Questions about a minibinder for bacterial thioredoxin

A tryptophan, lying just ahead of the active-site cysteine pair, is the landmark of this binding site on bacterial thioredoxin.

Target sequence: MATINLDDRGVIVTCAACGQQNRLSYERLGDTVRCGQCKAPLAAPASPIEIGSAADFDRLITRSSLPVVVDYWAPWCGPCRMVAPEIQEVAARQAGRFLVVKVNTDALSDLGQRFGVKSIPTLAVFAGGREIARTAGARPARDIEAFVQSATQPLHR

Starting design, a 67-residue minibinder: MKIVVRDGNAVLIIEIEPSRRDPERLMVEIMIFVDGRLLPGGGSSLDLTREEARRVVREAYEKFLRR

Predicted structure:
């Protein structure tokens, strides 16, 4: 699965039909959008997005039109490594319904502190710019999906 | 330190090391397997004081017994 990139204006995706890079604005991630070059439908992000900075994180959670599921992890964490393929599977199966992002708490310790992350892996759901749920511990993809569905139903809060 | 507890088809694994950030704290990793599969929510790593670690290890063992 190719790496998905962010910039200050949106999520960068490559059109599968013609190879053109396109920017999906954060506000339109839940919309059906088409390639600017060939007009083929653009696939929604289908793999976890690695967050490179607190600024990217803040921009994504405040502007995304989709709920954002955050996996707080670290390279030394055995349970985190066990859940990584489950996280990948969720991102693929739920493309277009919510985003999956990964925050390396060793590299971005300020985010771990700011959000009070006490154990890893921890999954948190952000919607409307705020954290609406969290759960600790590694679990299978179906349990992750059930957690996110429970947290986002109903979406009005 | 590594602790392995077996009970029928289940295994509890606890690893405890000095914290990478603060040698007065402990890094505790817990995994609970049933039939060779990780129990949902049964795998975590935590950076804790010694008193917190005692509590967390006890809670993990209790969860393991009632799985």
């Amino acid at each position: 699965m190719a790496t998905i990139n962010l910039d200050d204006r949106g999520v960068i995706v490559t059109c599968a039909a013609c190879g053109q890079q396109n920017r999906l604005s954060y506000e339109r991630l839940g919309d059906t959008v088409r390639c600017g070059q060939c007009k083929a439908p653009l696939a929604a992000p289908a793999s976890p997005i690695e967050i490179g900075s607190a600024a990217d994180f803040d921009r994504l959670i405040t502007r995304s039109s989709l709920p954002v599921v955050v996996d707080y992890w670290a390279p030394w964490c055995g349970p985190c490594r066990m859940v990584a393929p489950e996280i990948q599977e969720v991102a693929a199966r739920q493309a277009g319904r919510f985003l999956v992002v990964k925050v390396n708490t060793d590299a971005l310790s300020d985010l771990g502190q700011r959000f009070g992350v006490k154990s890893i892996p921890t999954l948190a759901v952000f919607a409307g710019g705020r954290e609406i749920a969290r759960t600790a511990g590694a679990r299978p993809a179906r349990d992750i999906e059930a957690f996110v569905q429970s947290a986002t139903q109903p979406l009005h809060r | 330190m590594k602790i392995v507890v077996r009970d029928g088809n289940a295994v509890l694994i606890i690893e405890i090391e000095p914290s990478r950030r603060d040698p007065e704290r402990l890094m505790v990793e817990i995994m609970i397997f049933v039939d060779g599969r990780l129990l949902p929510g049964g795998g975590s790593s935590l950076d804790l004081t010694r008193e917190e670690a005692r509590r967390v290890v006890r809670e993990a063992y209790e969860k393991f017994l009632r799985r």

That tryptophan is the target's W76, and binder residues R20, M27 and S45 start out against it. The binder's third strand covers target P79 and M82, while its fourth strand and the preceding loop form backbone hydrogen bonds with target I120 and A138. Every structure and binding outcome here is computed, with nothing measured. Each mutant is built on the running best, and its mutations carry forward only if it improves on that design.

What do R20M and G41D together do to predicted affinity?

Result: They reduce it sharply in the model. Binder R20 rests on target W76, and loop residue G41 bonds to the backbone of target A138. The mutant cannot be placed reliably on the target, and neither mutation can be blamed alone.

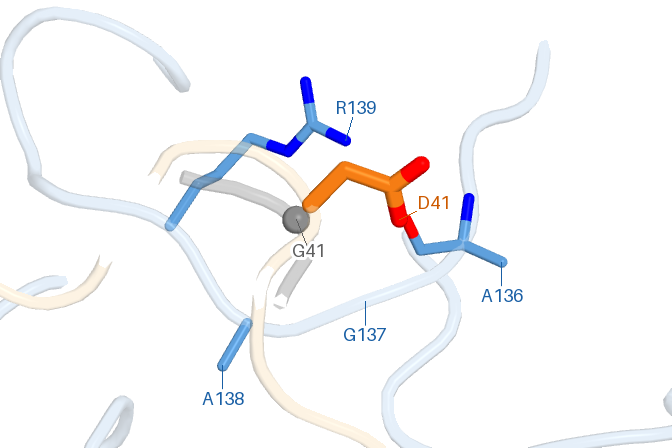
G41D near target A136 to R139, with the old side chain in gray, the new in orange and the target's residues in blue. Here and below, any dashes link polar atoms that lie close in one sampled model; the text goes by what most predictions agree on, which may be fewer bonds.

Would dropping the G43R and S44V mutant mean missing a better binder?

Result: No, predicted binding declines steeply. In the binder's fourth strand, G43 bonds to the backbone of target A138, and S44 grazes target P79, I120, P121 and G137. With both enlarged, no dependable pose emerges, so the cause stays open.

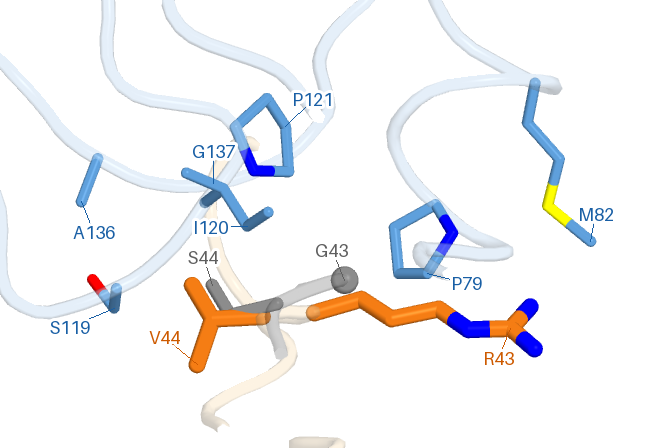
G43R and S44V among target P79, S119, I120, P121 and G137.

Does the G43E mutant bind more tightly than the running best?

Result: Yes, it is predicted to, and G43E carries forward. The glutamate lies against target S119 and hydrogen-bonds to it, a natural pairing for a carboxylate and a serine. The backbone pairing also shifts by a residue: binder G42 takes over the bond to target A138, and S44 replaces S45 at target W76 and I120, while S45's contact with target C77 is lost. Either the new bond or the shift could explain the gain.

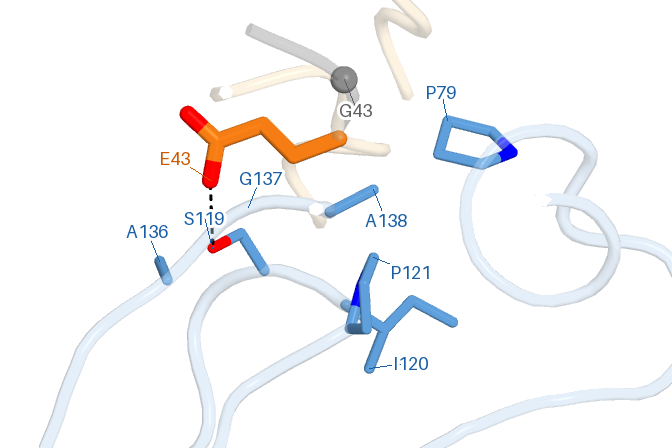
G43E with target S119, I120, P121 and A138.

Might the L39Y mutant be expected to bind more poorly?

Result: Yes, much poorer binding is expected. This binder loop position only brushes target A138, whether leucine or tyrosine. Elsewhere, binder M31 picks up target G78 and binder L46 leaves target I120, but these changes do not clearly explain so large a drop.

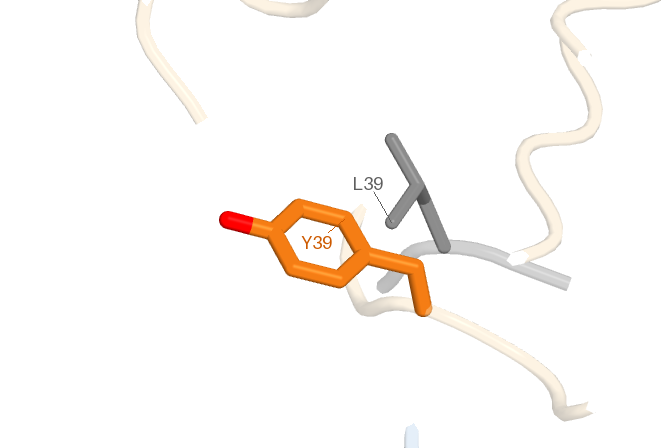
L39Y, with no target residue near enough to be drawn.

What do S44V and S45I do to affinity for the target?

Result: They raise predicted affinity, and both are kept. Binder V44 retains the serine's contact with target W76 and backbone bond to I120, and also reaches C77 and P79. Binder I45 settles against target S119, which the serine hardly met. Both branched side chains suit a strand, and valine plausibly suits this nonpolar patch, though the credit cannot be divided. Evidently S44V can be tolerated, despite its earlier showing alongside G43R.

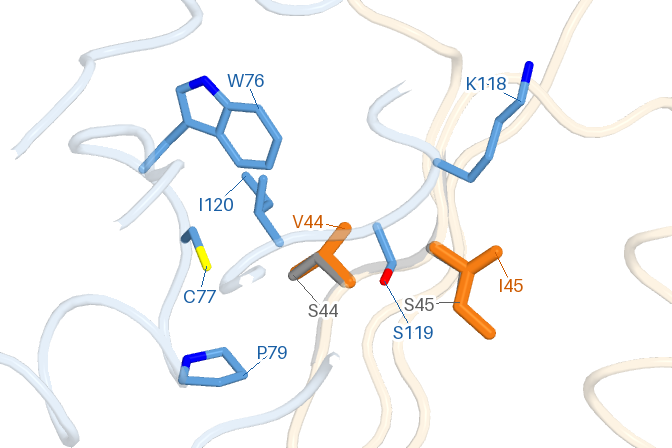
S44V and S45I beside target W76, C77, P79 and S119.

If the L38A and V44G mutant were left off the panel, would a better binder be missed?

Result: No, modelled binding falls a long way. Binder loop residue 38 still touches target M82 as alanine. G44 keeps the backbone bond to target I120 but loses W76, C77 and P79, and new contacts from binder M31 to target M82 and binder L46 to target W76 do not compensate. The missing valine is a likely cause, though L38A may contribute.

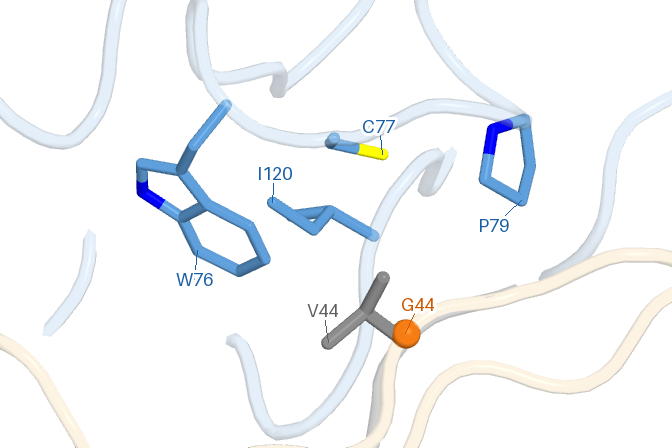
V44G with target W76, C77, P79 and I120.

With M27D and G42A, does the binder hold on more tightly than the running best?

Result: Yes, tighter binding is predicted, and both carry forward. In the binder's loop, A42 keeps the backbone bond to target A138 and adds contact with P79, whose ring suits a methyl group. In the third strand, D27 largely gives up methionine's contact with target W76, while binder L46 moves against that tryptophan. Either mutation could be responsible.

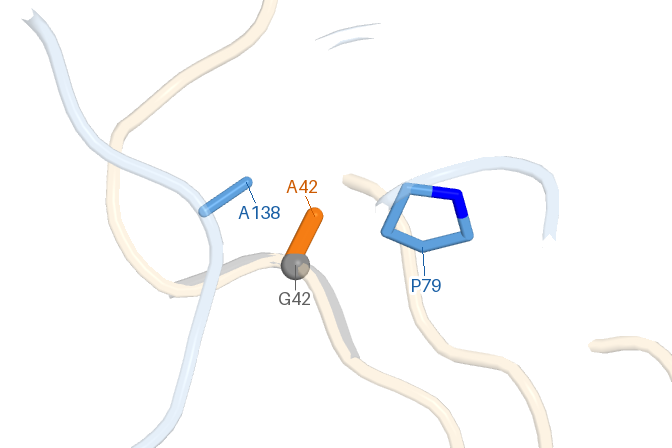
G42A beside target P79 and A138.

Should poorer binding be expected from E43F?

Result: Yes, it is predicted to be far poorer. The binder loses its hydrogen bond to target S119, and the phenylalanine only skims target P79, I120, P121 and G137. A specific polar contact seems to have been traded for bulk that finds no snug seat.

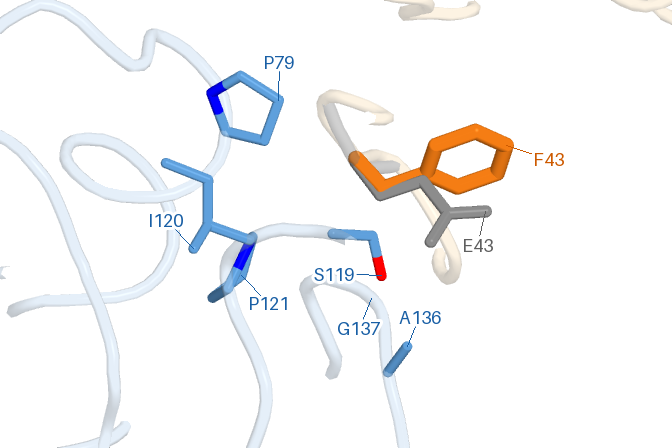
E43F among target P79, S119, I120, P121 and G137.

How does A42L change affinity for the target?

Result: It greatly reduces computed affinity. The binder's backbone bond to target A138 survives, and binder E43 lies closer against target S119, but alanine's contact with target P79 disappears. Leucine is probably too large to sit where the methyl group does.

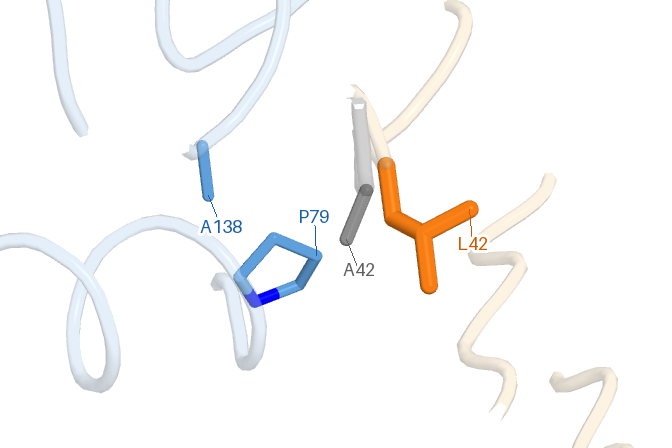
A42L beside target P79 and A138.

Would setting aside the A42P and E43P mutant mean overlooking a better binder?

Result: No, predicted binding is much weaker. The model finds no trustworthy arrangement for the complex. Proline lacks a backbone NH and fits poorly into paired strands, so it may disrupt binder A42's bond to target A138, while also removing the glutamate that serves target S119. These effects cannot be separated here.

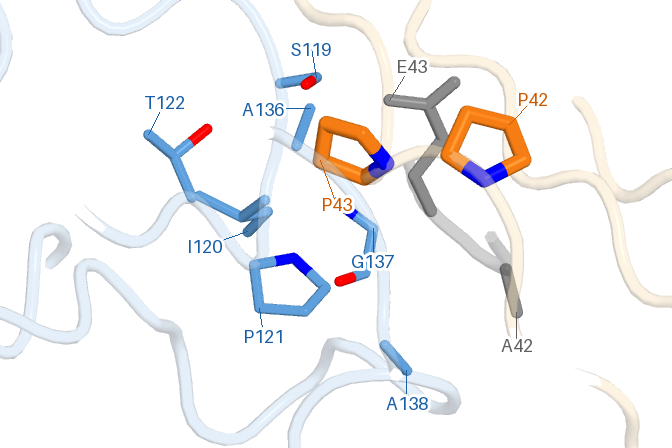
A42P and E43P laid onto the earlier design's pose, near target S119, I120, P121 and A138.

Does the V44E mutant bind more tightly than the running best?

Result: No, it is expected to bind far more weakly. Binder V44 nestles against target W76 and C77 while its backbone bonds to I120, whereas the glutamate mutant has no reliable pose. Burying a charge in that nonpolar patch is presumably too costly.

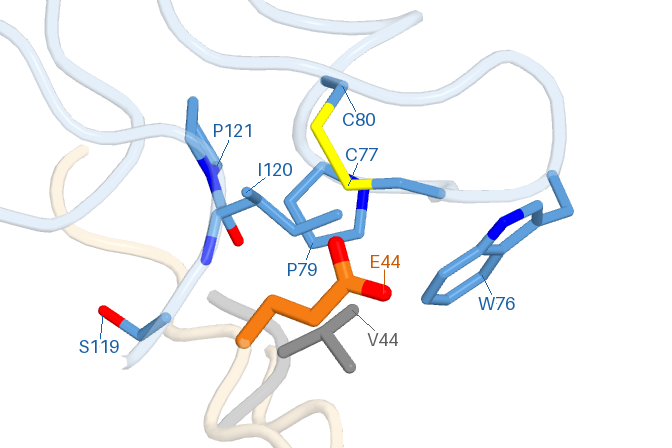
V44E laid onto the earlier design's pose, near target W76, C77, P79 and I120.

Might E29L be expected to weaken binding?

Result: No, predicted binding is similar, and E29 stays. At this third-strand position of the binder, leucine keeps the contact with target P79 but loses glutamate's hydrogen bond to the backbone of target G78. That bond may be worth little, or leucine's nonpolar surface may offset its loss.

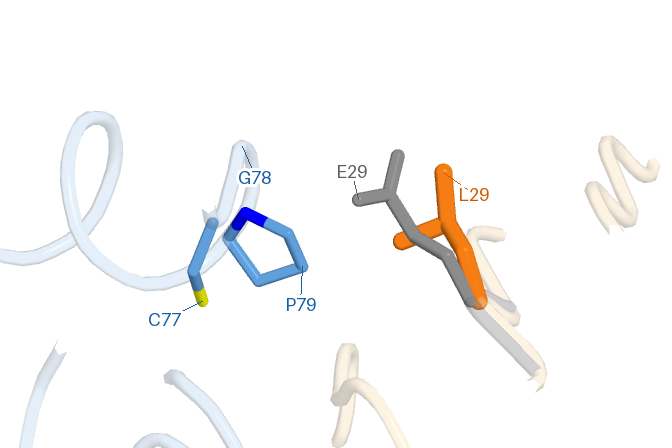
E29L next to target C77, G78 and P79.

What does L46D do to affinity?

Result: It lowers predicted affinity severely. In the binder's fourth strand, L46 lies against target W76, K118, S119 and I120. Aspartate keeps only the backbone bond to K118, which suggests that strand pairing here needs the support of a nonpolar side chain.

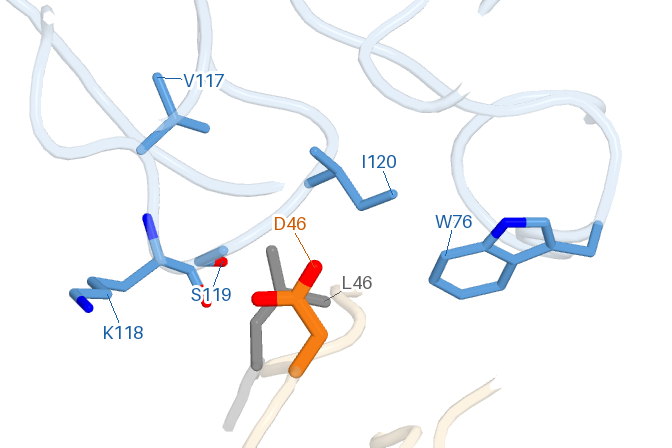
L46D with target W76, K118, S119 and I120.

Would dropping D27E from the panel mean missing a better binder?

Result: No, computed binding declines heavily. Binder D27 scarcely reaches target W76, while the longer glutamate presses against it. Methionine also touches W76 in earlier designs, so the trouble may be a charge brought against the ring, though the contacts alone do not settle this.

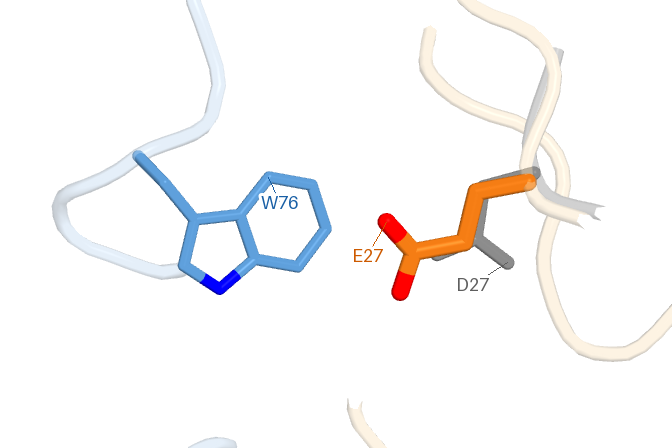
D27E beside target W76.

Compared with the running best, does the A42I mutant bind more tightly?

Result: No, its modelled binding is much weaker. Isoleucine preserves both the contact with target P79 and the backbone bond to A138, and binder E43 gains packing against target S119. The contacts therefore do not explain the loss, though the similar outcome with leucine suggests limited room.

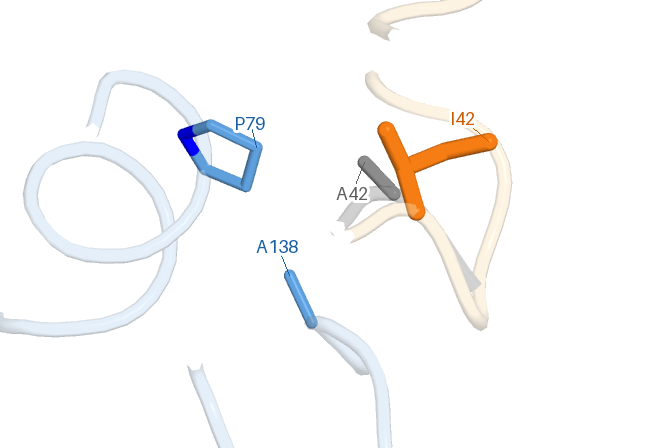
A42I beside target P79 and A138.

Might the G41S mutant be expected to bind more poorly?

Result: Yes, poorer binding is expected. The backbone bond from this binder loop position to target A138 remains, so no lost contact accounts for it. Glycine may allow a loop shape that other residues resist, which would also fit the mutant containing G41D.

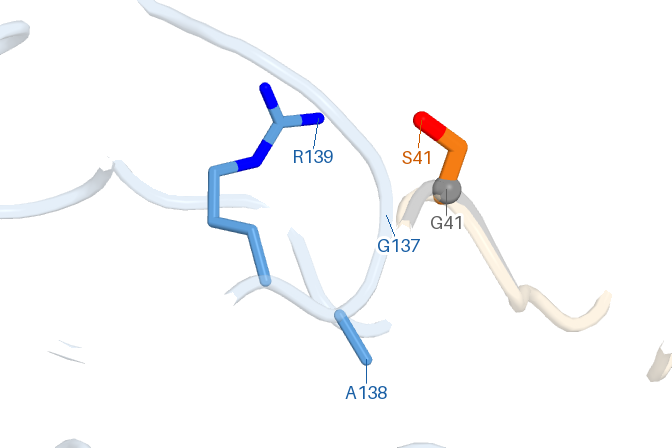
G41S near target G137, A138 and R139.

The best design overall carries M27D, G42A, G43E, S44V and S45I. It has a confidently modelled interface and is predicted to bind far better than the start.

Final sequence: MKIVVRDGNAVLIIEIEPSRRDPERLDVEIMIFVDGRLLPGAEVILDLTREEARRVVREAYEKFLRR

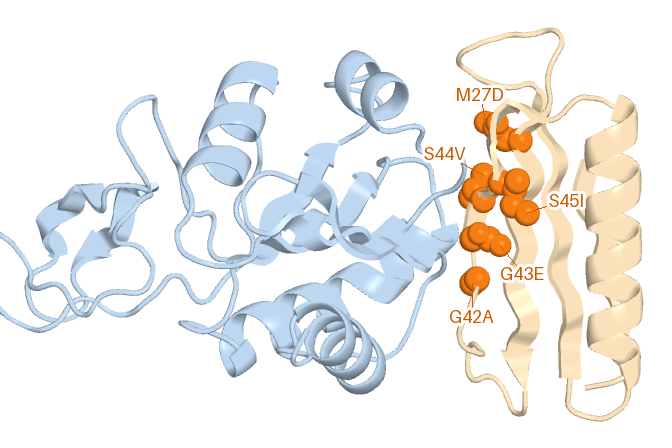
The whole final complex, with the target in pale blue, the binder in pale orange and the side chains that differ from the start as orange spheres.

For this target, the predictions favor a loop and strand, binder residues 41 to 46, that pair with the target's backbone at A138, I120 and K118. Along that stretch they favor glycine at 41, a small alanine at 42 against target P79, and glutamate at 43 to hydrogen-bond with target S119. Nonpolar side chains follow, with valine at 44 against target W76 and C77, and leucine at 46 against target W76 and I120. Around this core, binder R20 meets target W76, E29 and M31 cover target P79, F33 and L38 cover target M82, and P40 meets target P140. Leucine serves about as well at binder position 29, and the separate worth of I45 is untested.

The predictions disfavor bulk at binder position 42, phenylalanine at 43, prolines across those positions, negative charge at 44 or 46, glutamate in place of aspartate at 27 and, for unclear reasons, tyrosine at 39.